# Tuning an antibody Fv against a bacterial TUDOR domain protein

The target is a hypervirulence-associated TUDOR domain-containing protein from Alphaproteobacteria: MTTPYETGTRVEWDWGRGTAQGFITETFTQPVARTLKGAHVKRNASDDNPAYLIRHDSGSDVLKSHSELREA

The starting Fv: VH: QVQLVQSGAEVKKPGASVKVSCKASGYTFTNSYINWMRQAPGQGLEWMGWIFVKVAITKYADKFQGRVTFTLDTSISTAYMELSRLRSDDTAVYYCARELPGGGNQFDYWGQGTLVTVSS VL: DVVMTQSPLSLPVTLGQPASISCRSSQSLVDEDGVNYLHWYLQKPGQSPQLLIYKVSDRFSGVPDRFSGSGSGTDFTLKISRVEAEDVGVYYCMQSVQPPFTFGQGTKLEIK

A model of the two together, with the target as the first chain:
Amino acid sequence: MTTPYETGTRVEWDWGRGTAQGFITETFTQPVARTLKGAHVKRNASDDNPAYLIRHDSGSDVLKSHSELREA
Amino acid sequence: QVQLVQSGAEVKKPGASVKVSCKASGYTFTNSYINWMRQAPGQGLEWMGWIFVKVAITKYADKFQGRVTFTLDTSISTAYMELSRLRSDDTAVYYCARELPGGGNQFDYWGQGTLVTVSS
Amino acid sequence: DVVMTQSPLSLPVTLGQPASISCRSSQSLVDEDGVNYLHWYLQKPGQSPQLLIYKVSDRFSGVPDRFSGSGSGTDFTLKISRVEAEDVGVYYCMQSVQPPFTFGQGTKLEIK
């Protein structure tokens, strides 16, 4: 059983050859899809692997699974 | 109906502060950003920053950093913008606007505006 | 800061005729995922701004289909296929690719 990150938690994920950071704005425990950055992004969220909408430090929004994230 | 209703016009002297309120209705206030803009008379729009309501995380435009503060009273679904050390070129109509997460950072609903006049 | 430059700044139009407004950015509005963070607002006389088009071409709820947006990178266009009296006001483009979010100078559309 995965404990979801709380809204506002600062998180980090791999991006290119480096890392990116942002904060959690919304949590999903059911499949979710968004059109973000010109792409249709899907995550098959569940209680065991939630998905999150994240405000990236650059100002854009991204959608990531729990398994892609670590607390920053 | 999504609605943002702002406080009334204010007249201030240089050096004072002003606090403009923005009351939201018709949607879940906590799952949103409130962005603040201003528009000097006869001029275009200028972004001042945002606050993410649920946890009160803020971003201020560098120009206003140190003079502007965004605050909230979530019990009455209200956001506030306070601008300190006012000067005559702060005379403007100030707007709040809603931004929903997961979009393109567009401002879909705007308050009616609050005229702040700074004169000696 | 990203500078947004609109043209024309004043746009007199005959009712029923098309109108076109250009918006150029000083740097690309495309993020690494191909999205252009460019939005259009209309400020009617005596009113606050209202969202028309977001992410270049998406019409906001209730916006008539005579409004359309196009462009990518640094060049963007708002078109009105047939201008109506209710379309009078000042049109602003805005970029949200990076803070500070910035607006164009505005294009004042008037009926001649």
């Amino acid at each position: 059983m995965t404990t979801p990150y709380e809204t506002g938690t600062r998180v980090e994920w791999d991006w290119g050859r480096g890392t990116a950071q942002g904060f959690i704005t919304e949590t999903f425990t059911q499949p979710v899809a968004r059109t973000l950055k010109g792409a249709h992004v899907k995550r098959n969220a569940s209680d065991d692997n939630p998905a999150y909408l994240i405000r990236h430090d650059s100002g854009s929004d991204v959608l990531k699974s729990h398994s892609e994230l670590r607390e920053a | 109906q999504v609605q943002l209703v702002q406080s009334g016009a204010e007249v201030k002297k240089p050096g004072a502060s002003v606090k403009v309120s923005c009351k939201a209705s018709g949607y879940t206030f906590t799952n949103s950003y409130i962005n603040w803009m201003r528009q000097a008379p006869g001029q275009g729009l200028e972004w001042m920053g945002w606050i993410f309501v649920k946890v009160a995380i803020t971003k201020y435009a560098d120009k206003f950093q140190g003079r502007v503060t965004f605050t909230l009273d979530t019990s009455i679904s209200t956001a506030y913008m306070e601008l300190s050390r006012l000067r005559s070129d702060d005379t403007a109509v100030y707007y709040c606007a809603r931004e929903l997460p997961g979009g393109g950072n567009q401002f879909d609903y705007w308050g009616q505006g609050t005229l702040v006049t700074v004169s000696s | 800061d990203v500078v947004m430059t609109q043209s024309p700044l004043s746009l007199p139009v005959t009712l029923g005729q098309p109108a076109s407004i250009s918006c150029r950015s000083s740097q690309s509005l495309v993020d690494e995922d191909g999205v252009n963070y460019l939005h259009w607002y209309l400020q009617k006389p005596g009113q606050s701004p209202q969202l028309l088009i977001y992410k270049v071409s998406d019409r906001f709820s209730g916006v008539p289909d005579r409004f359309s947006g196009s462009g990518s990178g640094t060049d963007f266009t708002l078109k009105i296929s047939r201008v109506e009296a209710e379309d009078v006001g000042v049109y602003y483009c805005m970029q949200s690719v990076q803070p500070p979010f910035t607006f164009g100078q505005g294009t004042k559309l008037e009926i001649k």

The site consists mostly of strands and their adjoining loops. The heavy chain (HC) covers target Thr7, Phe23, Thr25 and Arg55, while the light chain (LC) reaches target Trp15 and Lys37. Antibody residues are marked HC or LC, unmarked residues are the target's, and numbering is sequential along each chain.

All structures and binding outcomes here are computed, and none is measured. Each mutant is made from the parent sequence, meaning the best design so far, and compared with it.

## The heavy-chain loops and their neighbors

What do HC N31D and HC F52Y do, where HC Asn31 grazes Glu26 and HC Phe52 lies against Thr7, Phe23 and Thr25?

Prediction: The mutant comes out behind, and the model cannot place it reliably. An acid near Glu26 or a hydroxyl in a snug patch could be responsible.

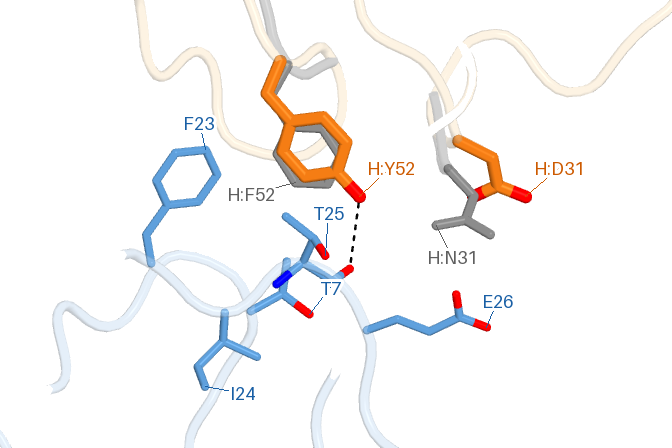
HC F52Y and HC N31D near Thr7, Phe23, Thr25 and Glu26, with old side chains gray, new ones orange and target residues blue. Only one of the repeated predictions is pictured each time, with dashes for its possible hydrogen bonds; the text counts only contacts that most of the models share.

HC Ile57 rests on Phe23, and LC Asp31 forms a salt bridge with Lys37. What follows from HC I57L with LC D31N?

Prediction: The pair is disfavored by the calculation, and its pose is uncertain. Both swaps preserve size, so the altered branching or the missing charge may matter.

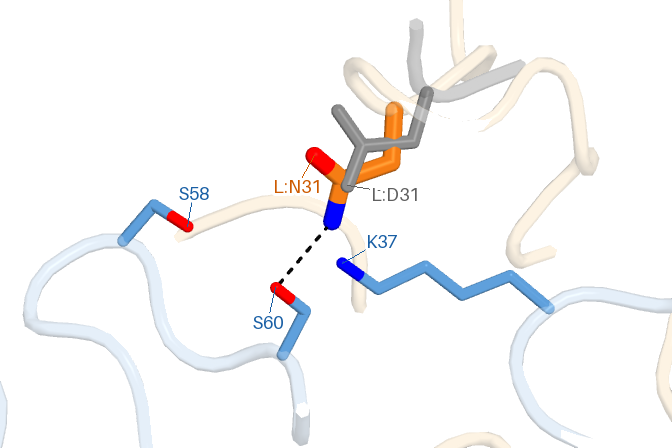
LC D31N beside Lys37, Ser58 and Ser60.

How do HC W50D and HC P101Y fare, given that HC Trp50 meets Phe23 and HC Pro101 skims Thr25, Leu53 and Asp61?

Prediction: This mutant underperforms badly in silico, with no dependable pose. Aspartate is probably a poor partner for Phe23, and tyrosine may crowd the interface.

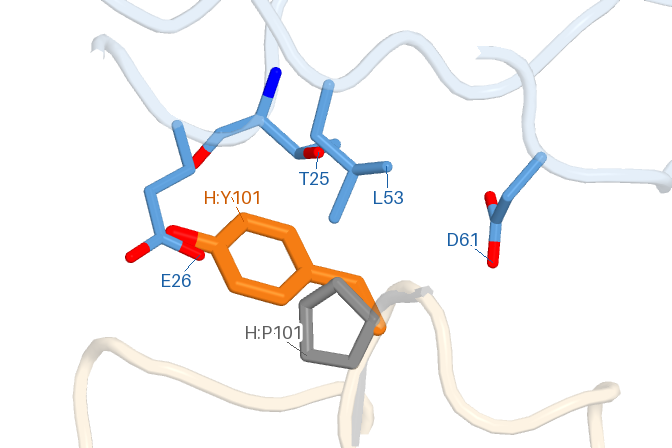
HC P101Y laid onto the parent sequence's pose, near Thr25, Glu26, Leu53 and Asp61.

HC Val55 sits against Thr7 and Gly8, while HC Gly103 just reaches Asp61. What about HC V55Y with HC G103R?

Prediction: These swaps are predicted to diminish binding sharply. No trustworthy placement emerges, but the added bulk may not fit, or the loop may need glycine's flexibility.

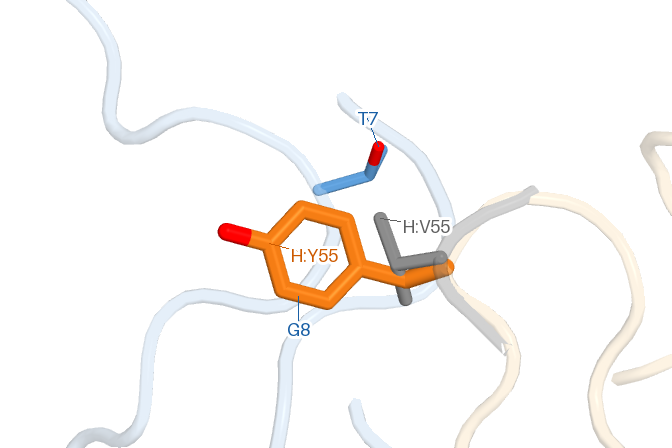
HC V55Y beside Thr7 and Gly8.

What happens with HC N31Y and LC P99L, where HC Asn31 only brushes Glu26 and LC Pro99 only brushes Ser58?

Prediction: The mutant comes out ahead and becomes the parent sequence. HC Tyr31 now lies against Glu26 and LC Leu99 against Ser58. Larger side chains plausibly fill gaps at the rim, though either swap could supply the gain.

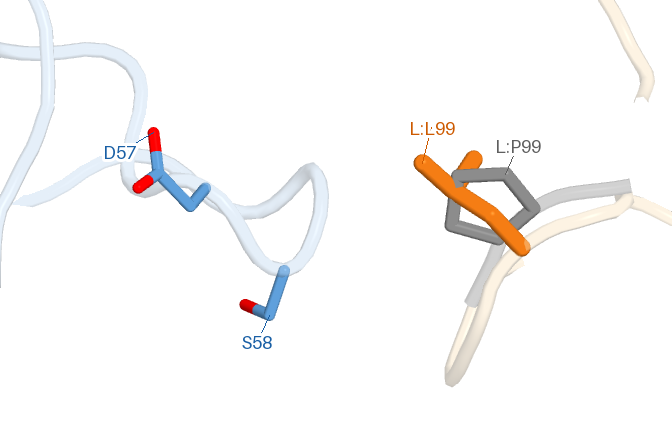
LC P99L beside Asp57 and Ser58.

HC Phe52 covers Thr7, Phe23 and Thr25, and HC Ile57 contacts Gly8 and Phe23. How does HC F52L with HC I57W compare?

Prediction: It is strongly disfavored by the calculation and cannot be placed with confidence. Both positions remain hydrophobic, which suggests that shape also matters around Phe23.

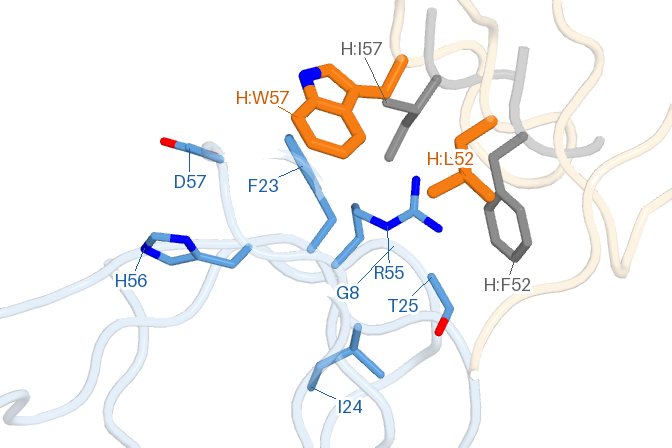
HC I57W and HC F52L around Gly8, Phe23, Thr25 and Arg55.

What comes of HC P101V and LC Y37L, when HC Pro101 lightly touches Thr25, Leu53 and Asp61 and LC Tyr37 leans on Lys37?

Prediction: The pair is predicted to boost binding, and both swaps carry forward. HC Val101 settles on Thr25, LC Leu37 only grazes Ser60, and the pose shifts. LC Glu32 gains a salt bridge with Lys64, while LC Asp33 meets Val62 and hydrogen-bonds to the Leu63 backbone. LC Val35 leaves Gly38, and HC Glu99 is no longer close to the like charge of Asp61. The benefit may come from this reseating as a whole.

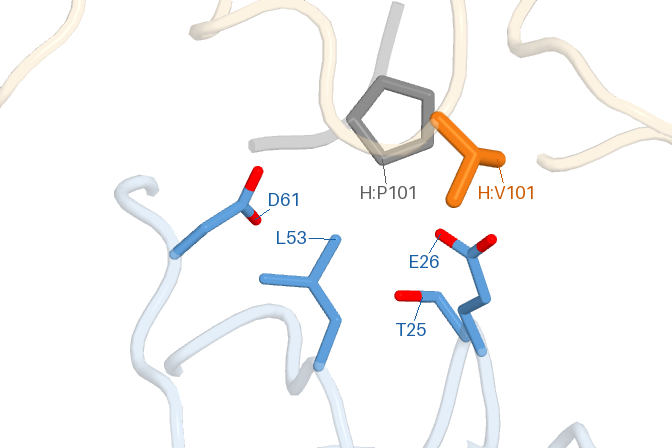
HC P101V among Thr25, Glu26, Leu53 and Asp61.

## Around Arg55 and the light-chain loops

HC Trp50 lies against Phe23 and Arg55, and LC Val97 skims Ser58, Gly59 and Ser60. What do HC W50L and LC V97T do?

Prediction: The mutant underperforms in silico. HC Leu50 loses Phe23 and scarcely reaches Arg55, and LC Thr97 only brushes Ser58. Contacts from HC Val101 to Thr25 and from LC Asp33 to Val62 and Leu63 lapse, and HC Lys59 nears the like-charged Arg10. Leucine may be too small to replace the indole ring.

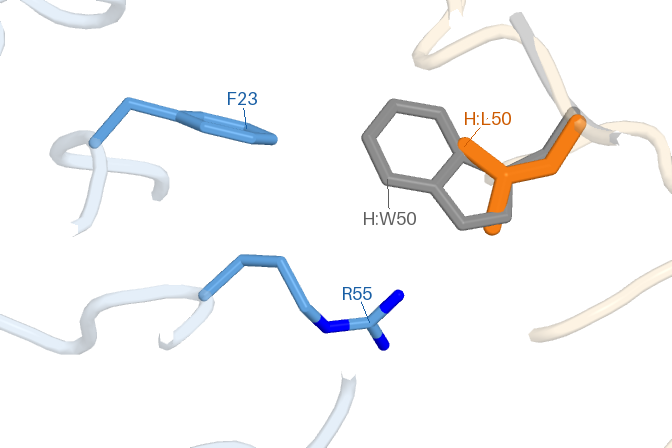
HC W50L beside Phe23 and Arg55.

What about HC K54S with LC D31E, where HC Lys54 rests on Thr7 and LC Asp31 now only grazes Ser60 and Asp61?

Prediction: This pair comes out behind. HC Ser54 hardly reaches Thr7, and LC Glu31 hardly reaches Lys37. The salt bridge from LC Glu32 to Lys64 disappears and HC Glu99 approaches Asp61 again, so poorer charge pairing may contribute.

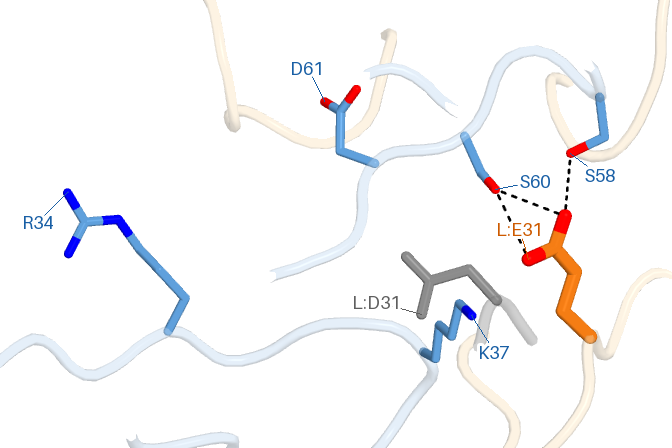
LC D31E near Arg34, Lys37, Ser60 and Asp61.

HC Tyr33 lies along Arg55 and hydrogen-bonds to it, while LC Phe101 covers Gly59. How do HC Y33I and LC F101H fare?

Prediction: They are predicted to diminish binding greatly. HC Ile33 keeps only faint contact with Arg55, and LC His101 has no stable partner. LC Asp31 and LC Asp33 regain salt bridges with Lys37, but these apparently cannot offset the lost ring packing.

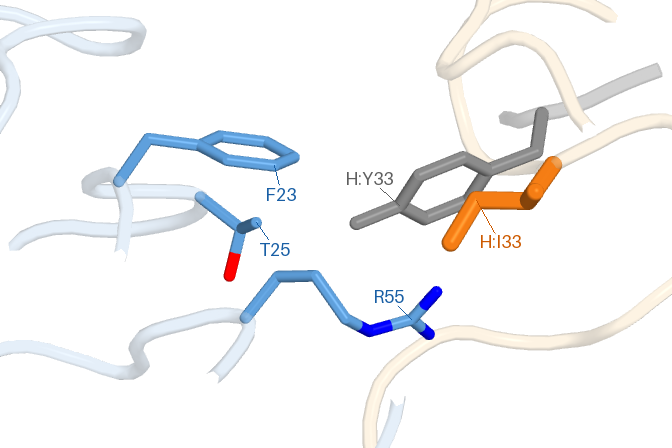
HC Y33I near Phe23, Thr25 and Arg55.

What follows from HC W50Q and HC I57M, when both old residues contact Phe23 and HC Trp50 also meets Arg55?

Prediction: The mutant comes out far behind. HC Gln50 hydrogen-bonds to Arg55, and HC Met57 rests on Gly8 and Phe23. A hydrogen bond may be a poor trade for tryptophan's broad face, although methionine could share the blame.

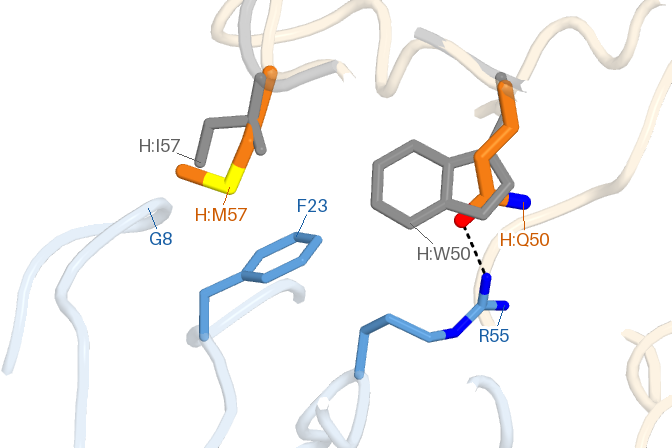
HC I57M and HC W50Q beside Gly8, Phe23 and Arg55.

HC Ile57 sits on Phe23, and LC Phe101 on Gly59. What happens with HC I57S and LC F101A?

Prediction: The calculation heavily disfavors them. HC Ser57 merely brushes Phe23, LC Ala101 makes no lasting contact, and other contacts rearrange. Both short side chains probably leave gaps.

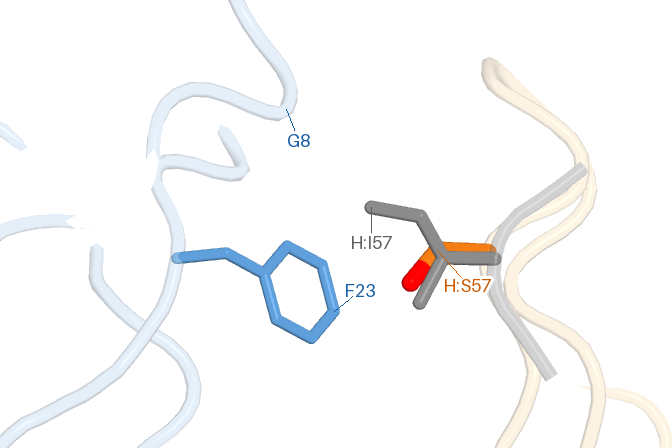
HC I57S beside Gly8 and Phe23.

How does HC Y33F with LC F101Y compare, given HC Tyr33's packing and hydrogen bond with Arg55 and LC Phe101's contact with Gly59?

Prediction: It outperforms the parent sequence in silico and replaces it. HC Phe33 lies against Phe23, Thr25 and Arg55. LC Tyr101 still covers Gly59 and hydrogen-bonds to its backbone and to Arg55. HC Val101 also gains packing with Glu26, as does HC Asn105 with Asp61. In effect a hydroxyl moves between chains, which plausibly improves the fit while keeping Arg55 partnered.

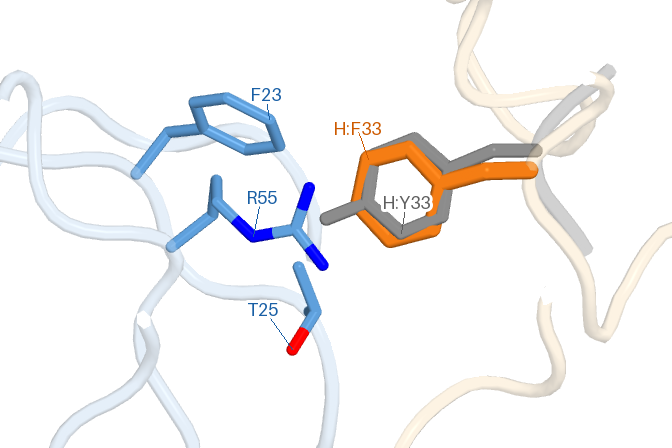
HC Y33F near Phe23, Thr25 and Arg55.

## The edge near Arg34

HC Lys54 contacts Thr7, and LC Val35 skims Arg34 and His40. What do HC K54S and LC V35Y do?

Prediction: The mutant comes out about level, so the parent sequence stays. LC Tyr35 lies against Arg34 and Thr35, while HC Ser54 only grazes Thr7 and HC Asn105 loses its packing with Asp61. Gains and losses may cancel, or neither swap may matter much.

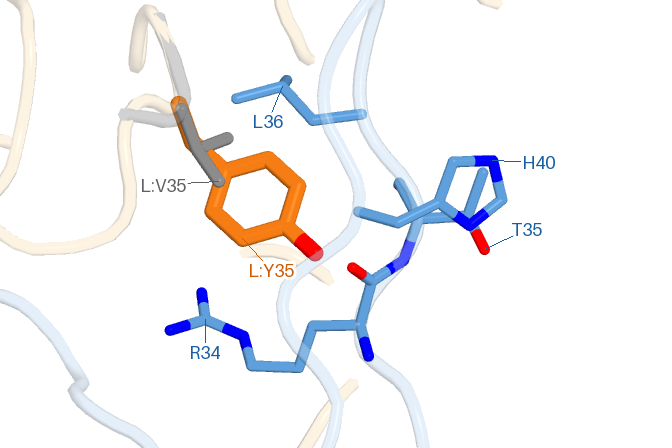
LC V35Y near Arg34, Thr35, Leu36 and His40.

LC Asp33 forms a salt bridge with Arg34, touches Val41 and Val62, and hydrogen-bonds to the Leu63 backbone. LC Leu99 covers Ser58 and Gly59, with a backbone hydrogen bond to Ser58. What comes of LC D33M with LC L99N?

Prediction: The pair is disfavored by the calculation. LC Met33 meets Leu36, Lys37 and Val62 and makes a backbone hydrogen bond with Lys37. LC Asn99 hydrogen-bonds to the backbones of Asp57 and Ser58, while LC Glu32 loses its hydrogen bond to Trp13. The new contacts seem not to repay the lost salt bridge and leucine packing.

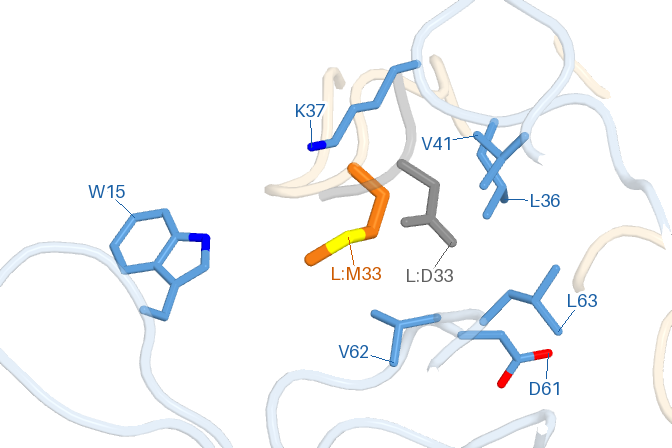
LC D33M among Leu36, Lys37, Val41, Val62 and Leu63.

## The whole interface

The best design carries HC N31Y, HC Y33F, HC P101V, LC Y37L, LC P99L and LC F101Y, and comes out far ahead of the start in the prediction, with a confidently modelled interface: VH: QVQLVQSGAEVKKPGASVKVSCKASGYTFTYSFINWMRQAPGQGLEWMGWIFVKVAITKYADKFQGRVTFTLDTSISTAYMELSRLRSDDTAVYYCARELVGGGNQFDYWGQGTLVTVSS VL: DVVMTQSPLSLPVTLGQPASISCRSSQSLVDEDGVNLLHWYLQKPGQSPQLLIYKVSDRFSGVPDRFSGSGSGTDFTLKISRVEAEDVGVYYCMQSVQLPYTFGQGTKLEIK

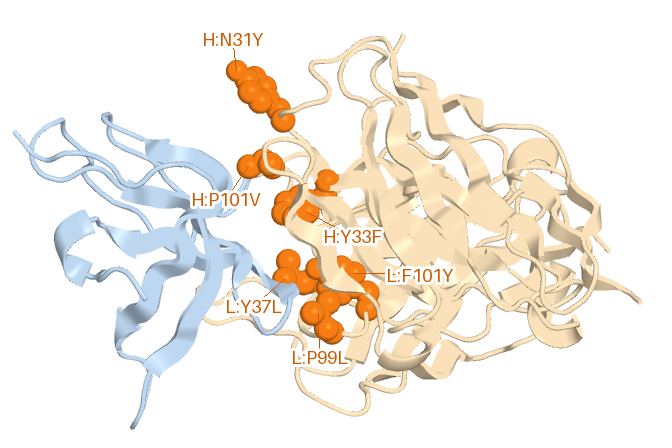
The final complex, with the target pale blue, the binder pale orange and side chains that differ from the start as orange spheres.

What does this target want from a binder? Because the swaps come in pairs, preferences at single positions are inferences. Around Phe23, Thr25 and Arg55, the predictions favor a closely fitted hydrophobic cluster of HC Phe33, HC Trp50, HC Phe52 and HC Ile57. Arg55 also takes an acid, HC Glu99, and the hydroxyl of LC Tyr101, whose ring covers Gly59.

At the rim, they favor uncharged packing from HC Tyr31, HC Val101 and LC Leu99, with the acids LC Glu32 and LC Asp33 facing Lys64 and Arg34. They disfavor mutants that shrink or reshape the cluster's other members alongside HC Phe33, drop the six-membered rings at HC 33 and LC 101, add bulk at HC 55 and HC 103, or remove the acid at LC 31 or LC 33.